The binder covers a mostly helical surface near the start of the target's chain, where aromatic, aliphatic and charged side chains lie close to a few loop residues. The target is an HNH domain-containing protein from unclassified Chloroflexota, possibly just one domain of it, and the binder is a nanobody. All structures and outcomes here are model predictions, untested by experiment.

Target sequence: MLQWRVLEYLDAHPCVDCGMDDSVVLDFDHRGEKTAAVSTLVRQARTWSEVTAEIKKCEVRCANCHARRTAKEIRAYRVRLATMCA

Starting nanobody: QVQLQESGGGLVQAGGSLRLSCAASGRNLSDAVMGWFRQAPGKEREFVAAILRSGRYSYDADSVKGRFAISRDNAKNTVYLQMNSLKPEDTAVYYCAAMERPFSDPEEENFDYWGQGTQVTVSS

Backbone model:
């Protein structure tokens, strides 16, 4: 029942940026060294201890806020690259 | 001390519907995972459905999936089981239960508080 426990975690942890609390749209956004996606560890039937260790590397973000963070990173890279080429 | 009281049971014809209620007293159960179990004569008590603290997420047994829906109203400290398309094999005593411990599977042994049960009888 790892998926049930992960849902219980998401139920208590809304998006850190906007407060979205519908876990259907919430993602685990890694802030540190990623060993694996949380969903992968659940599919592999790992221990709850292993799953929680990976969760601790993450912040919970809704899909919109996660996409905005990713786009910001991509935009910064493109600006840096263009500056280097100019 | 927590007390759970089921209601809404009774006799219904196959294909019919019933809605069970479980009122909690003694403490606010908005911080508990709630569940329904049932026990038919001569059988072990079996899991029916469970619902997370917010009410947004639930898990149903395969035998009732698509026919039963668990829900909760935290303002009323109450849990419901909507039972549709009832079959004779759904005949059982239905128990409401509460689990305080977080991050536990919704298995019978993990539920701390139990109601006394309400009889549901489905005639053919």
């Amino acid at each position: 029942m790892l998926q049930w426990r992960v849902l219980e975690y998401l139920d208590a942890h809304p998006c850190v940026d906007c407060g979205m609390d519908d876990s259907v749209v919430l993602d685990f956004d890694h802030r540190g060294e990623k060993t694996a996606a949380v969903s992968t560890l659940v599919r592999q039937a790992r221990t709850w201890s292993e799953v929680t260790a990976e969760i601790k590397k993450c912040e919970v973000r809704c899909a919109n806020c996660h996409a905005r963070r990713t786009a910001k990173e991509i935009r910064a890279y493109r600006v840096r690259l263009a500056t280097m080429c100019a | 001390q927590v007390q759970l009281q089921e209601s809404g049971g009774g006799l219904v014809q196959a294909g019919g519907s019933l809605r069970l209620s479980c009122a909690a007293s003694g403490r606010n159960l908005s911080d508990a995972v709630m569940g329904w179990f049932r026990q038919a004569p001569g059988k072990e008590r079996e899991f029916v459905a469970a619902i997370l603290r917010s009410g947004r997420y639930s898990y149903d047994a395969d035998s009732v999936k698509g026919r039963f829906a668990i829900s909760r109203d935290n303002a009323k400290n109450t849990v419901y089981l909507q039972m549709n398309s009832l079959k004779p094999e759904d005949t059982a005593v239905y128990y409401c239960a509460a689990m305080e411990r977080p991050f536990s599977d919704p298995e019978e042994e993990n539920f701390d508080y139990w109601g006394q049960g309400t009889q549901v009888t489905v005639s053919s």

Residues are numbered sequentially along each chain, not by an antibody scheme. Replacements are always in the binder, and each mutant is built on and compared with the baseline, the best design so far.

What's the likely effect of Leu52Trp with Tyr57Asp?

Prediction: Likely a loss in binding. In the baseline's CDR2 loop, Leu52 nestles against target Trp4, Leu7, Glu8 and Asp11, while Tyr57 rests on Leu7 and hydrogen-bonds to the target's Asp22–Val24 stretch. The mutant cannot be placed reliably. Tryptophan may be too bulky, or aspartate may be repelled by the nearby acids.

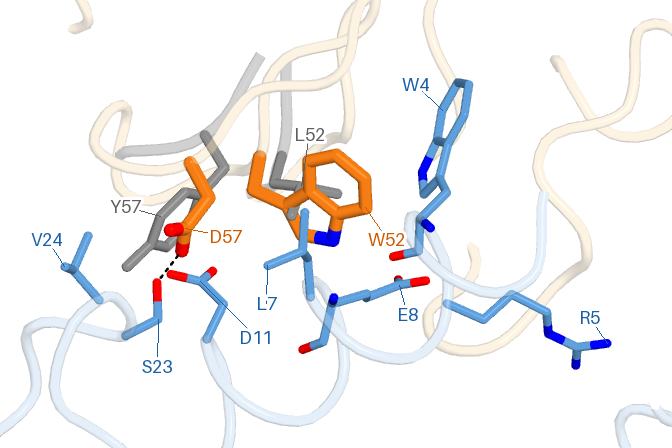
Leu52Trp and Tyr57Asp near target Trp4, Leu7, Asp11 and Ser23, with old side chains gray, new ones orange and target residues blue. The close-ups each come from a single predicted structure, whose polar contacts are dashed; the discussion ignores those that don't recur across predictions.

Statement: Arg56Gln with Asp105Leu would impair recognition of the target. True?

Prediction: True, recognition would be impaired. Binder Arg56 in CDR2 forms salt bridges with target Asp11 and Asp21, and Asp105 in CDR3 forms one with target Arg5. Neither new side chain is charged, which plausibly explains why no dependable binding arrangement emerges.

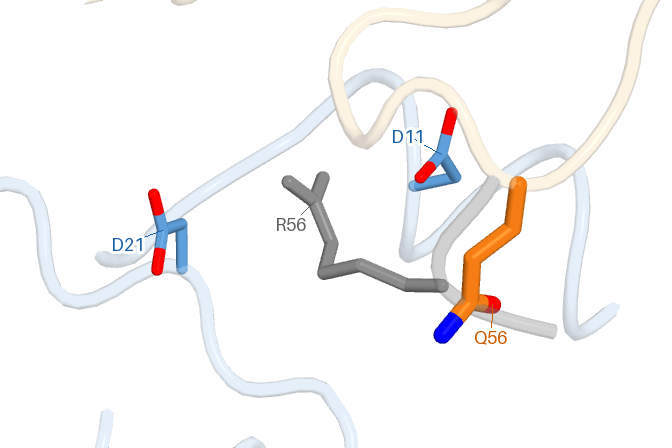
Arg56Gln beside target Asp11 and Asp21.

Verdict on Asn28Ser with Ser58Thr?

Prediction: Neutral. Position 28, in CDR1, makes no lasting target contact with either side chain. Position 58, in CDR2, only grazes target Trp4 as serine or threonine, so the extra methyl group seems to matter little.

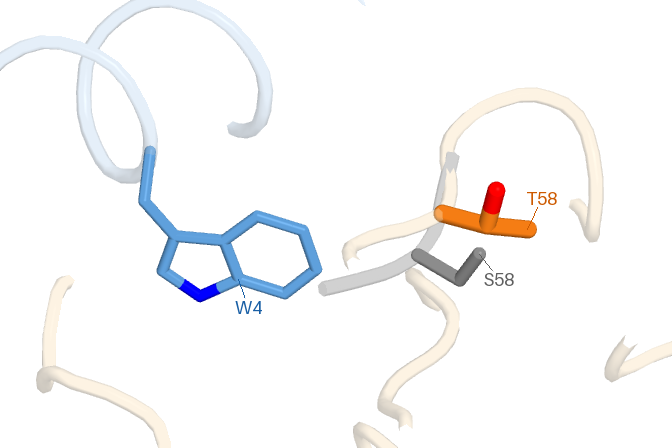
Ser58Thr beside target Trp4.

Up, down, or flat: how does Ile51Leu with Ser104Ala affect binding?

Prediction: Down. Binder Ile51 in CDR2 only brushes target Trp4, and Ser104 in CDR3 lightly touches Trp4 and Glu8. Such slight contacts do not explain why the mutant's position becomes uncertain. Altered branching or the missing hydroxyl might disturb a loop's shape.

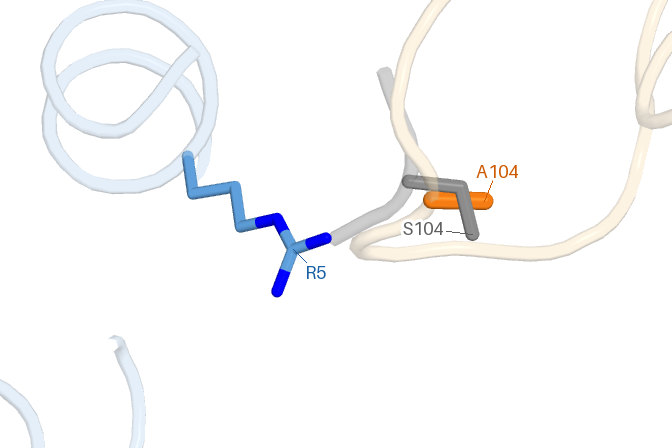
Ser104Ala near target Arg5.

What's the likely effect of Ser54Gly with Asp105Leu?

Prediction: Likely weaker binding, with no clear pose. Binder Ser54 in CDR2 hydrogen-bonds to target Asp11 through both backbone and side chain, and Asp105 lies against target Met1 while pairing with Arg5. Glycine has no hydroxyl and leucine no charge, so either replacement could remove a polar anchor.

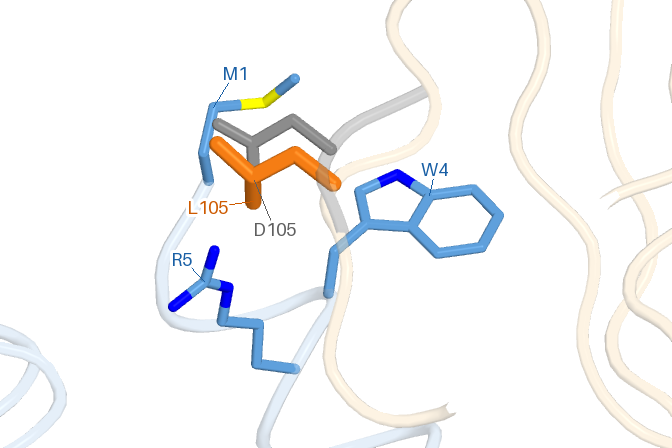
Asp105Leu among target Met1, Trp4 and Arg5.

Statement: Tyr57Arg with Pro106Met would impair recognition. True?

Prediction: True, recognition would suffer. Binder Tyr57 reaches between target Leu7 and the Ser23 loop, and Pro106 in CDR3 sits against target Met1 and Trp4. The mutant has no trustworthy placement. Arginine may fit poorly despite the acids nearby, or losing proline's rigid ring may loosen CDR3.

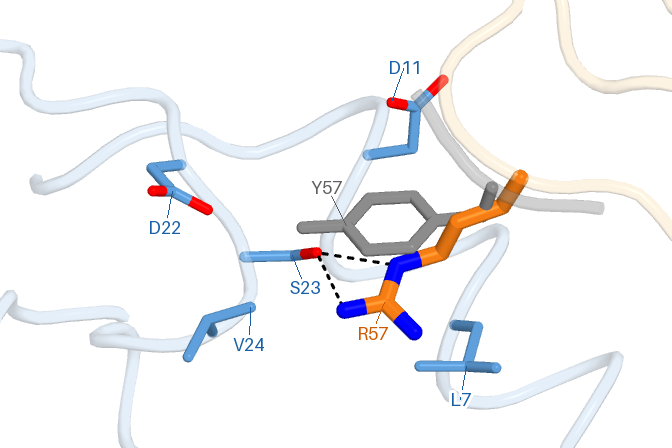
Tyr57Arg near target Leu7, Asp11, Asp22, Ser23 and Val24.

Verdict on Leu52Ile with Asp105Thr?

Prediction: Detrimental. Isoleucine is as hydrophobic as leucine but branches closer to the backbone, which may spoil the fit against target Trp4 and Leu7. Threonine cannot reproduce the salt bridge from binder Asp105 to target Arg5. The modelled complex is too uncertain to show which matters more.

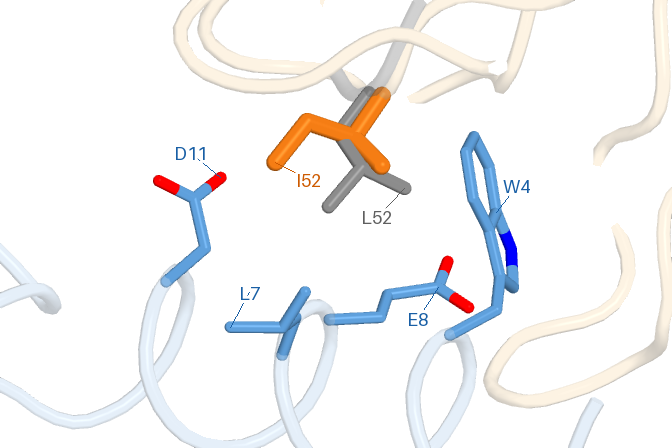
Leu52Ile against target Trp4, Leu7, Glu8 and Asp11.

Up, down, or flat: how does Arg53Lys with Asp105Glu affect binding?

Prediction: Down. Binder Arg53 in CDR2 pairs with target Glu8, as Asp105 does with target Arg5. Both replacements keep the charge, yet the mutant finds no convincing pose. At least one of these salt bridges may depend on side-chain length and shape as well.

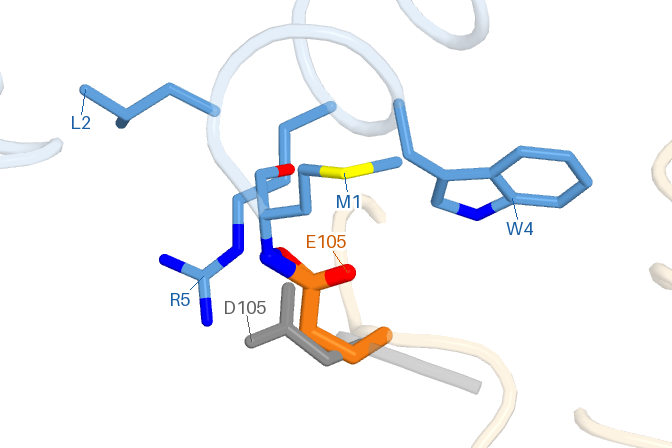
Asp105Glu near target Met1, Leu2, Trp4 and Arg5.

What's the likely effect of Tyr59Arg with Phe103Tyr?

Prediction: Likely a gain in binding, and this mutant becomes the baseline. In CDR3, Tyr103 keeps phenylalanine's packing against target Arg5, Glu8, Tyr9 and Trp48, along with its backbone hydrogen bonds to Arg5 and Glu8. At the edge of CDR2, Arg59 still lies on target Trp4 but gives up tyrosine's contact with Met1.

Elsewhere, binder Ser104 gains a backbone hydrogen bond to Trp4, and Pro106 leaves Met1. A small resettling of CDR3 may underlie the gain, which cannot be assigned to either replacement alone.

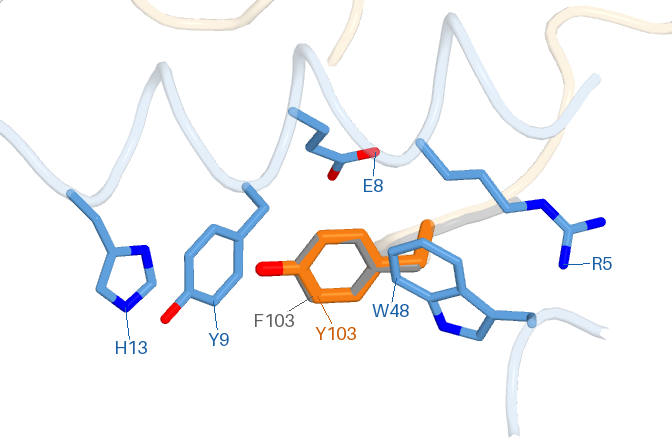
Phe103Tyr among target Arg5, Glu8, Tyr9, His13 and Trp48.

Statement: Ser54Tyr with Asp105Gly would impair recognition. True?

Prediction: True, and severely, leaving no reliable pose. A bulky tyrosine probably cannot reproduce the close hydrogen bonding of binder Ser54 to target Asp11. Glycine removes the Asp105 side chain, which in this baseline pairs with target Arg5 and also hydrogen-bonds to the backbone of Met1.

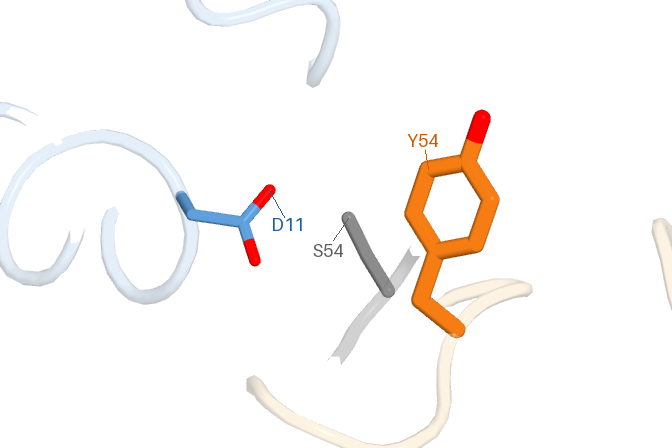
Ser54Tyr beside target Asp11.

Verdict on Ser104Thr with Asp105Ser?

Prediction: Detrimental. Binder Thr104 lacks the backbone hydrogen bond that serine makes to target Trp4 and only skims Trp4, Arg5 and Glu8. Ser105 still lies against target Met1, but both the hydrogen bond to its backbone and the salt bridge to Arg5 are gone. These lost polar links probably account for the decline.

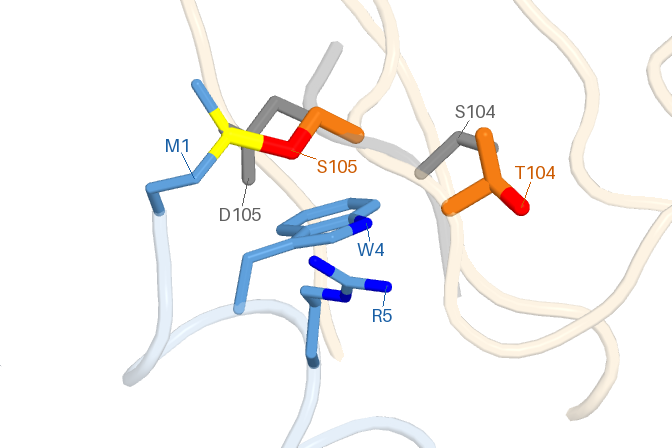
Ser104Thr and Asp105Ser near target Met1, Trp4 and Arg5.

Up, down, or flat: how does Ser54Ile with Ser104Gly affect binding?

Prediction: Sharply down, with the binder's position unresolved. Isoleucine puts a hydrophobic branch where binder Ser54 offers a hydroxyl to target Asp11. Glycine could in principle keep the backbone bond from position 104 to target Trp4, but may make the loop too flexible to hold it.

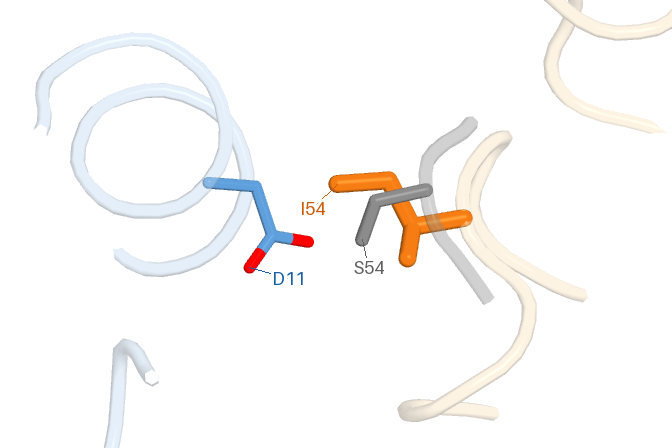
Ser54Ile beside target Asp11.

What's the likely effect of Tyr103Thr with Asp105Glu?

Prediction: Likely a large loss in binding, and no credible complex emerges. Threonine is too small to cover target Arg5, Glu8, Tyr9 and Trp48 as the ring of binder Tyr103 does. Glutamate extends the acid at 105 by one carbon, possibly misaligning it with Arg5 and Met1.

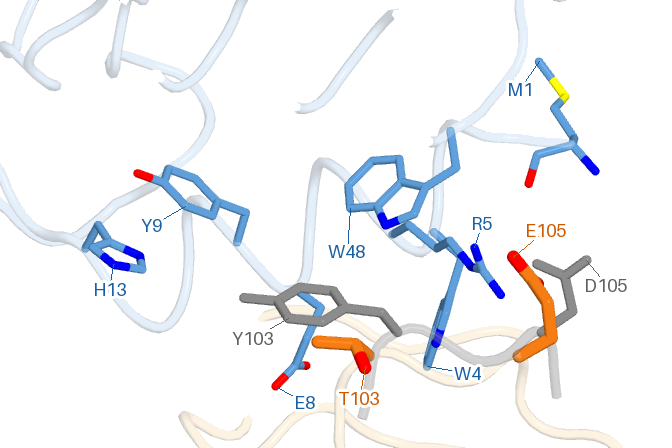
Tyr103Thr and Asp105Glu near target Met1, Arg5, Glu8, Tyr9 and Trp48.

Statement: Tyr57Asn with Pro102Arg would impair recognition. True?

Prediction: Not true; recognition would improve greatly, and both replacements enter the baseline. Before the change, binder Tyr57 leans on target Leu7, Asp11 and Ser23 and hydrogen-bonds to Ser23's side chain and backbone. Asn57 keeps the Leu7 contact and the bond to Ser23's side chain, and adds a hydrogen bond to Asp11.

A compact, neutral amide may suit this partly polar spot better than a ring or a charged group. Arg102 in CDR3 only grazes target Glu8, as proline does, but it could contribute through loop shape or charge, so the credit remains undivided.

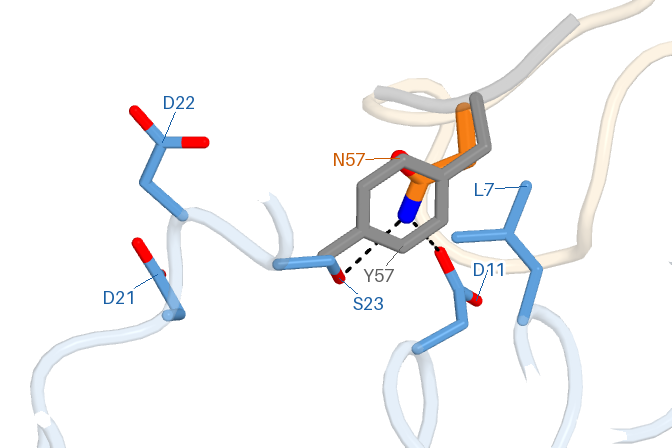
Tyr57Asn near target Leu7, Asp11, Asp21, Asp22 and Ser23.

Verdict on Asn57Leu with Arg102His?

Prediction: Strongly detrimental, with no settled pose. Leucine is about the size of binder Asn57 but cannot make its hydrogen bonds to target Asp11 and Ser23, which suggests that small size alone is not enough. Histidine also removes most of the positive charge at 102, near target Glu8, and may share the blame.

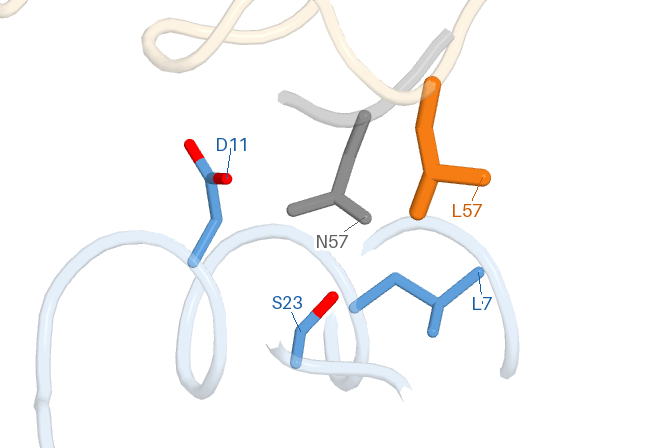
Asn57Leu among target Leu7, Asp11 and Ser23.

Up, down, or flat: how does Met99Gln with Arg101Lys affect binding?

Prediction: Up, and this pair is carried into the baseline. Neither CDR3 position makes a persistent target contact before or after, so contacts do not explain the gain. An indirect effect on how the loop sits is possible.

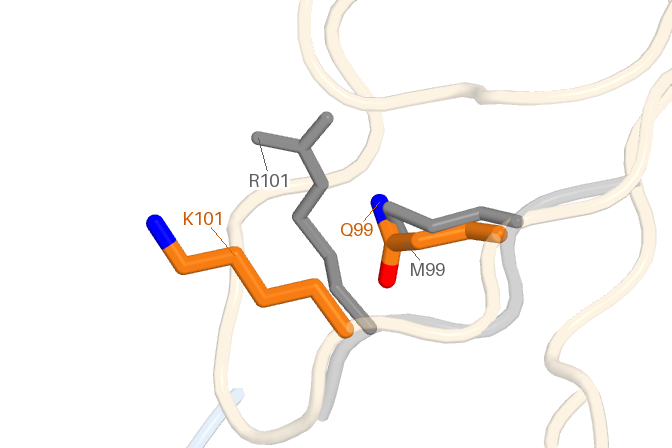
Met99Gln and Arg101Lys, with no target residue close enough to be drawn.

What's the likely effect of Asn28Ser with Glu107Lys?

Prediction: Likely no real change, so the baseline stays. Neither position 28 in CDR1 nor 107 in CDR3 engages the target steadily with either side chain, which may be why even a charge reversal is tolerated.

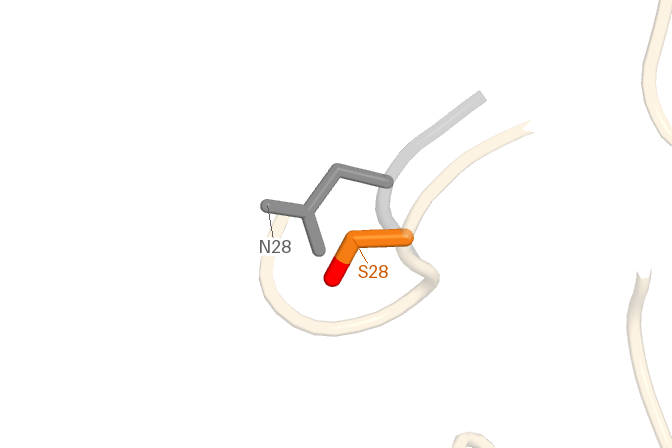
Asn28Ser, with no target residue close enough to be drawn.

Statement: Ser54Glu with Ser58Thr would impair recognition. True?

Prediction: True, recognition would be badly impaired, and the pose becomes uncertain. Glutamate replaces the hydrogen-bond donor of binder Ser54 with a negative charge facing target Asp11. Ser58Thr, at the fringe of target Trp4, is tolerated in an earlier mutant, making Ser54Glu the likelier cause.

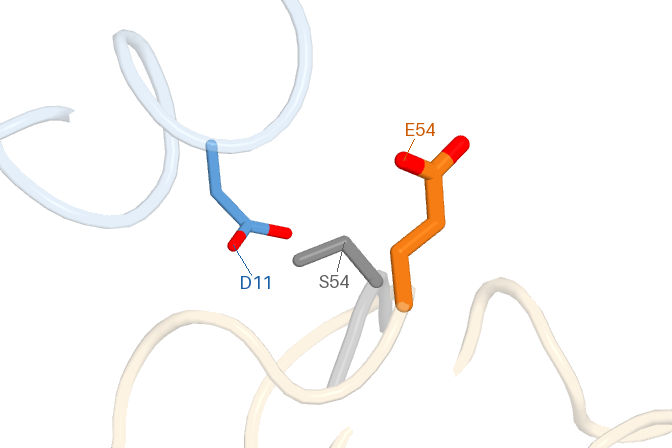
Ser54Glu beside target Asp11, with the mutant laid onto the baseline's pose.

Verdict on Ala50Thr with Ser54Gly?

Prediction: Strongly detrimental. Binder Ala50 in CDR2 presses its small methyl group against target Trp4, where threonine may be crowded. Glycine at 54 again removes the hydroxyl that bonds to target Asp11. With no dependable pose for the mutant, both explanations remain open.

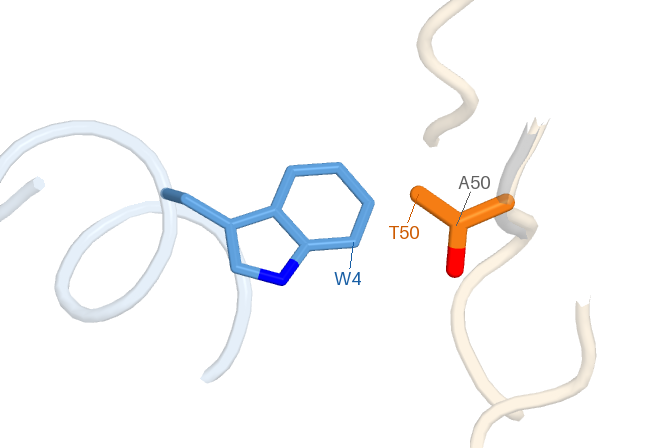
Ala50Thr beside target Trp4, with the mutant laid onto the baseline's pose.

The best design overall carries Tyr57Asn, Tyr59Arg, Met99Gln, Arg101Lys, Pro102Arg and Phe103Tyr. It is predicted to bind far better than the starting nanobody, though its modelled interface is only moderately certain.

Final nanobody: QVQLQESGGGLVQAGGSLRLSCAASGRNLSDAVMGWFRQAPGKEREFVAAILRSGRNSRDADSVKGRFAISRDNAKNTVYLQMNSLKPEDTAVYYCAAQEKRYSDPEEENFDYWGQGTQVTVSS

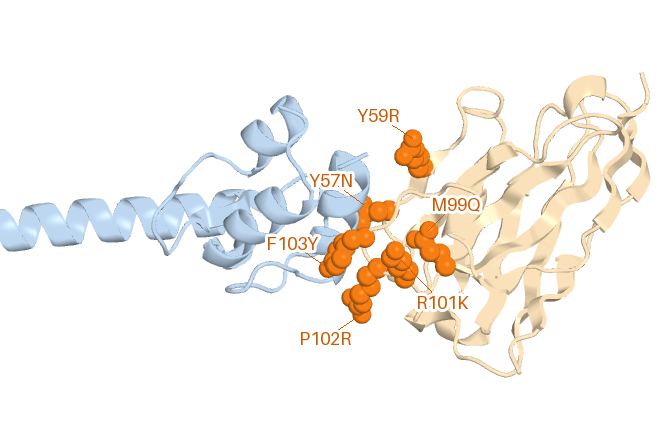
The whole final complex, with the target pale blue, the binder pale orange and side chains that differ from the start as orange spheres.

The predictions favor a binder that grips the target's Trp4–Asp11 helical face with CDR2 and CDR3. Because replacements come in pairs, preferences at single positions are inferences. Target Trp4 is covered by a small Ala50, by Leu52, which also meets Leu7, and by Arg59 and Pro106, with a backbone hydrogen bond from Ser104. An aromatic ring at binder position 103 spans target Arg5, Glu8, Tyr9 and Trp48.

Around target Asp11, the predictions favor compact, neutral hydrogen-bond donors: serine at 54 and asparagine at 57, the latter also reaching Ser23. Three salt bridges complete the interface, from binder Arg53 to target Glu8, Arg56 to Asp21, and Asp105 to Arg5.

The changes to avoid are replacing Ser54 or Asp105, since every such mutant fares worse, along with shrinking the ring at 103, reshaping Leu52 or Ser104, and putting a charged or purely hydrophobic side chain at 57. Even swaps that keep the charge can be costly at the salt bridges. Positions 28, 58 and 107 appear more forgiving, while 99 and 101 suggest that residues outside the contact surface can still shift predicted binding.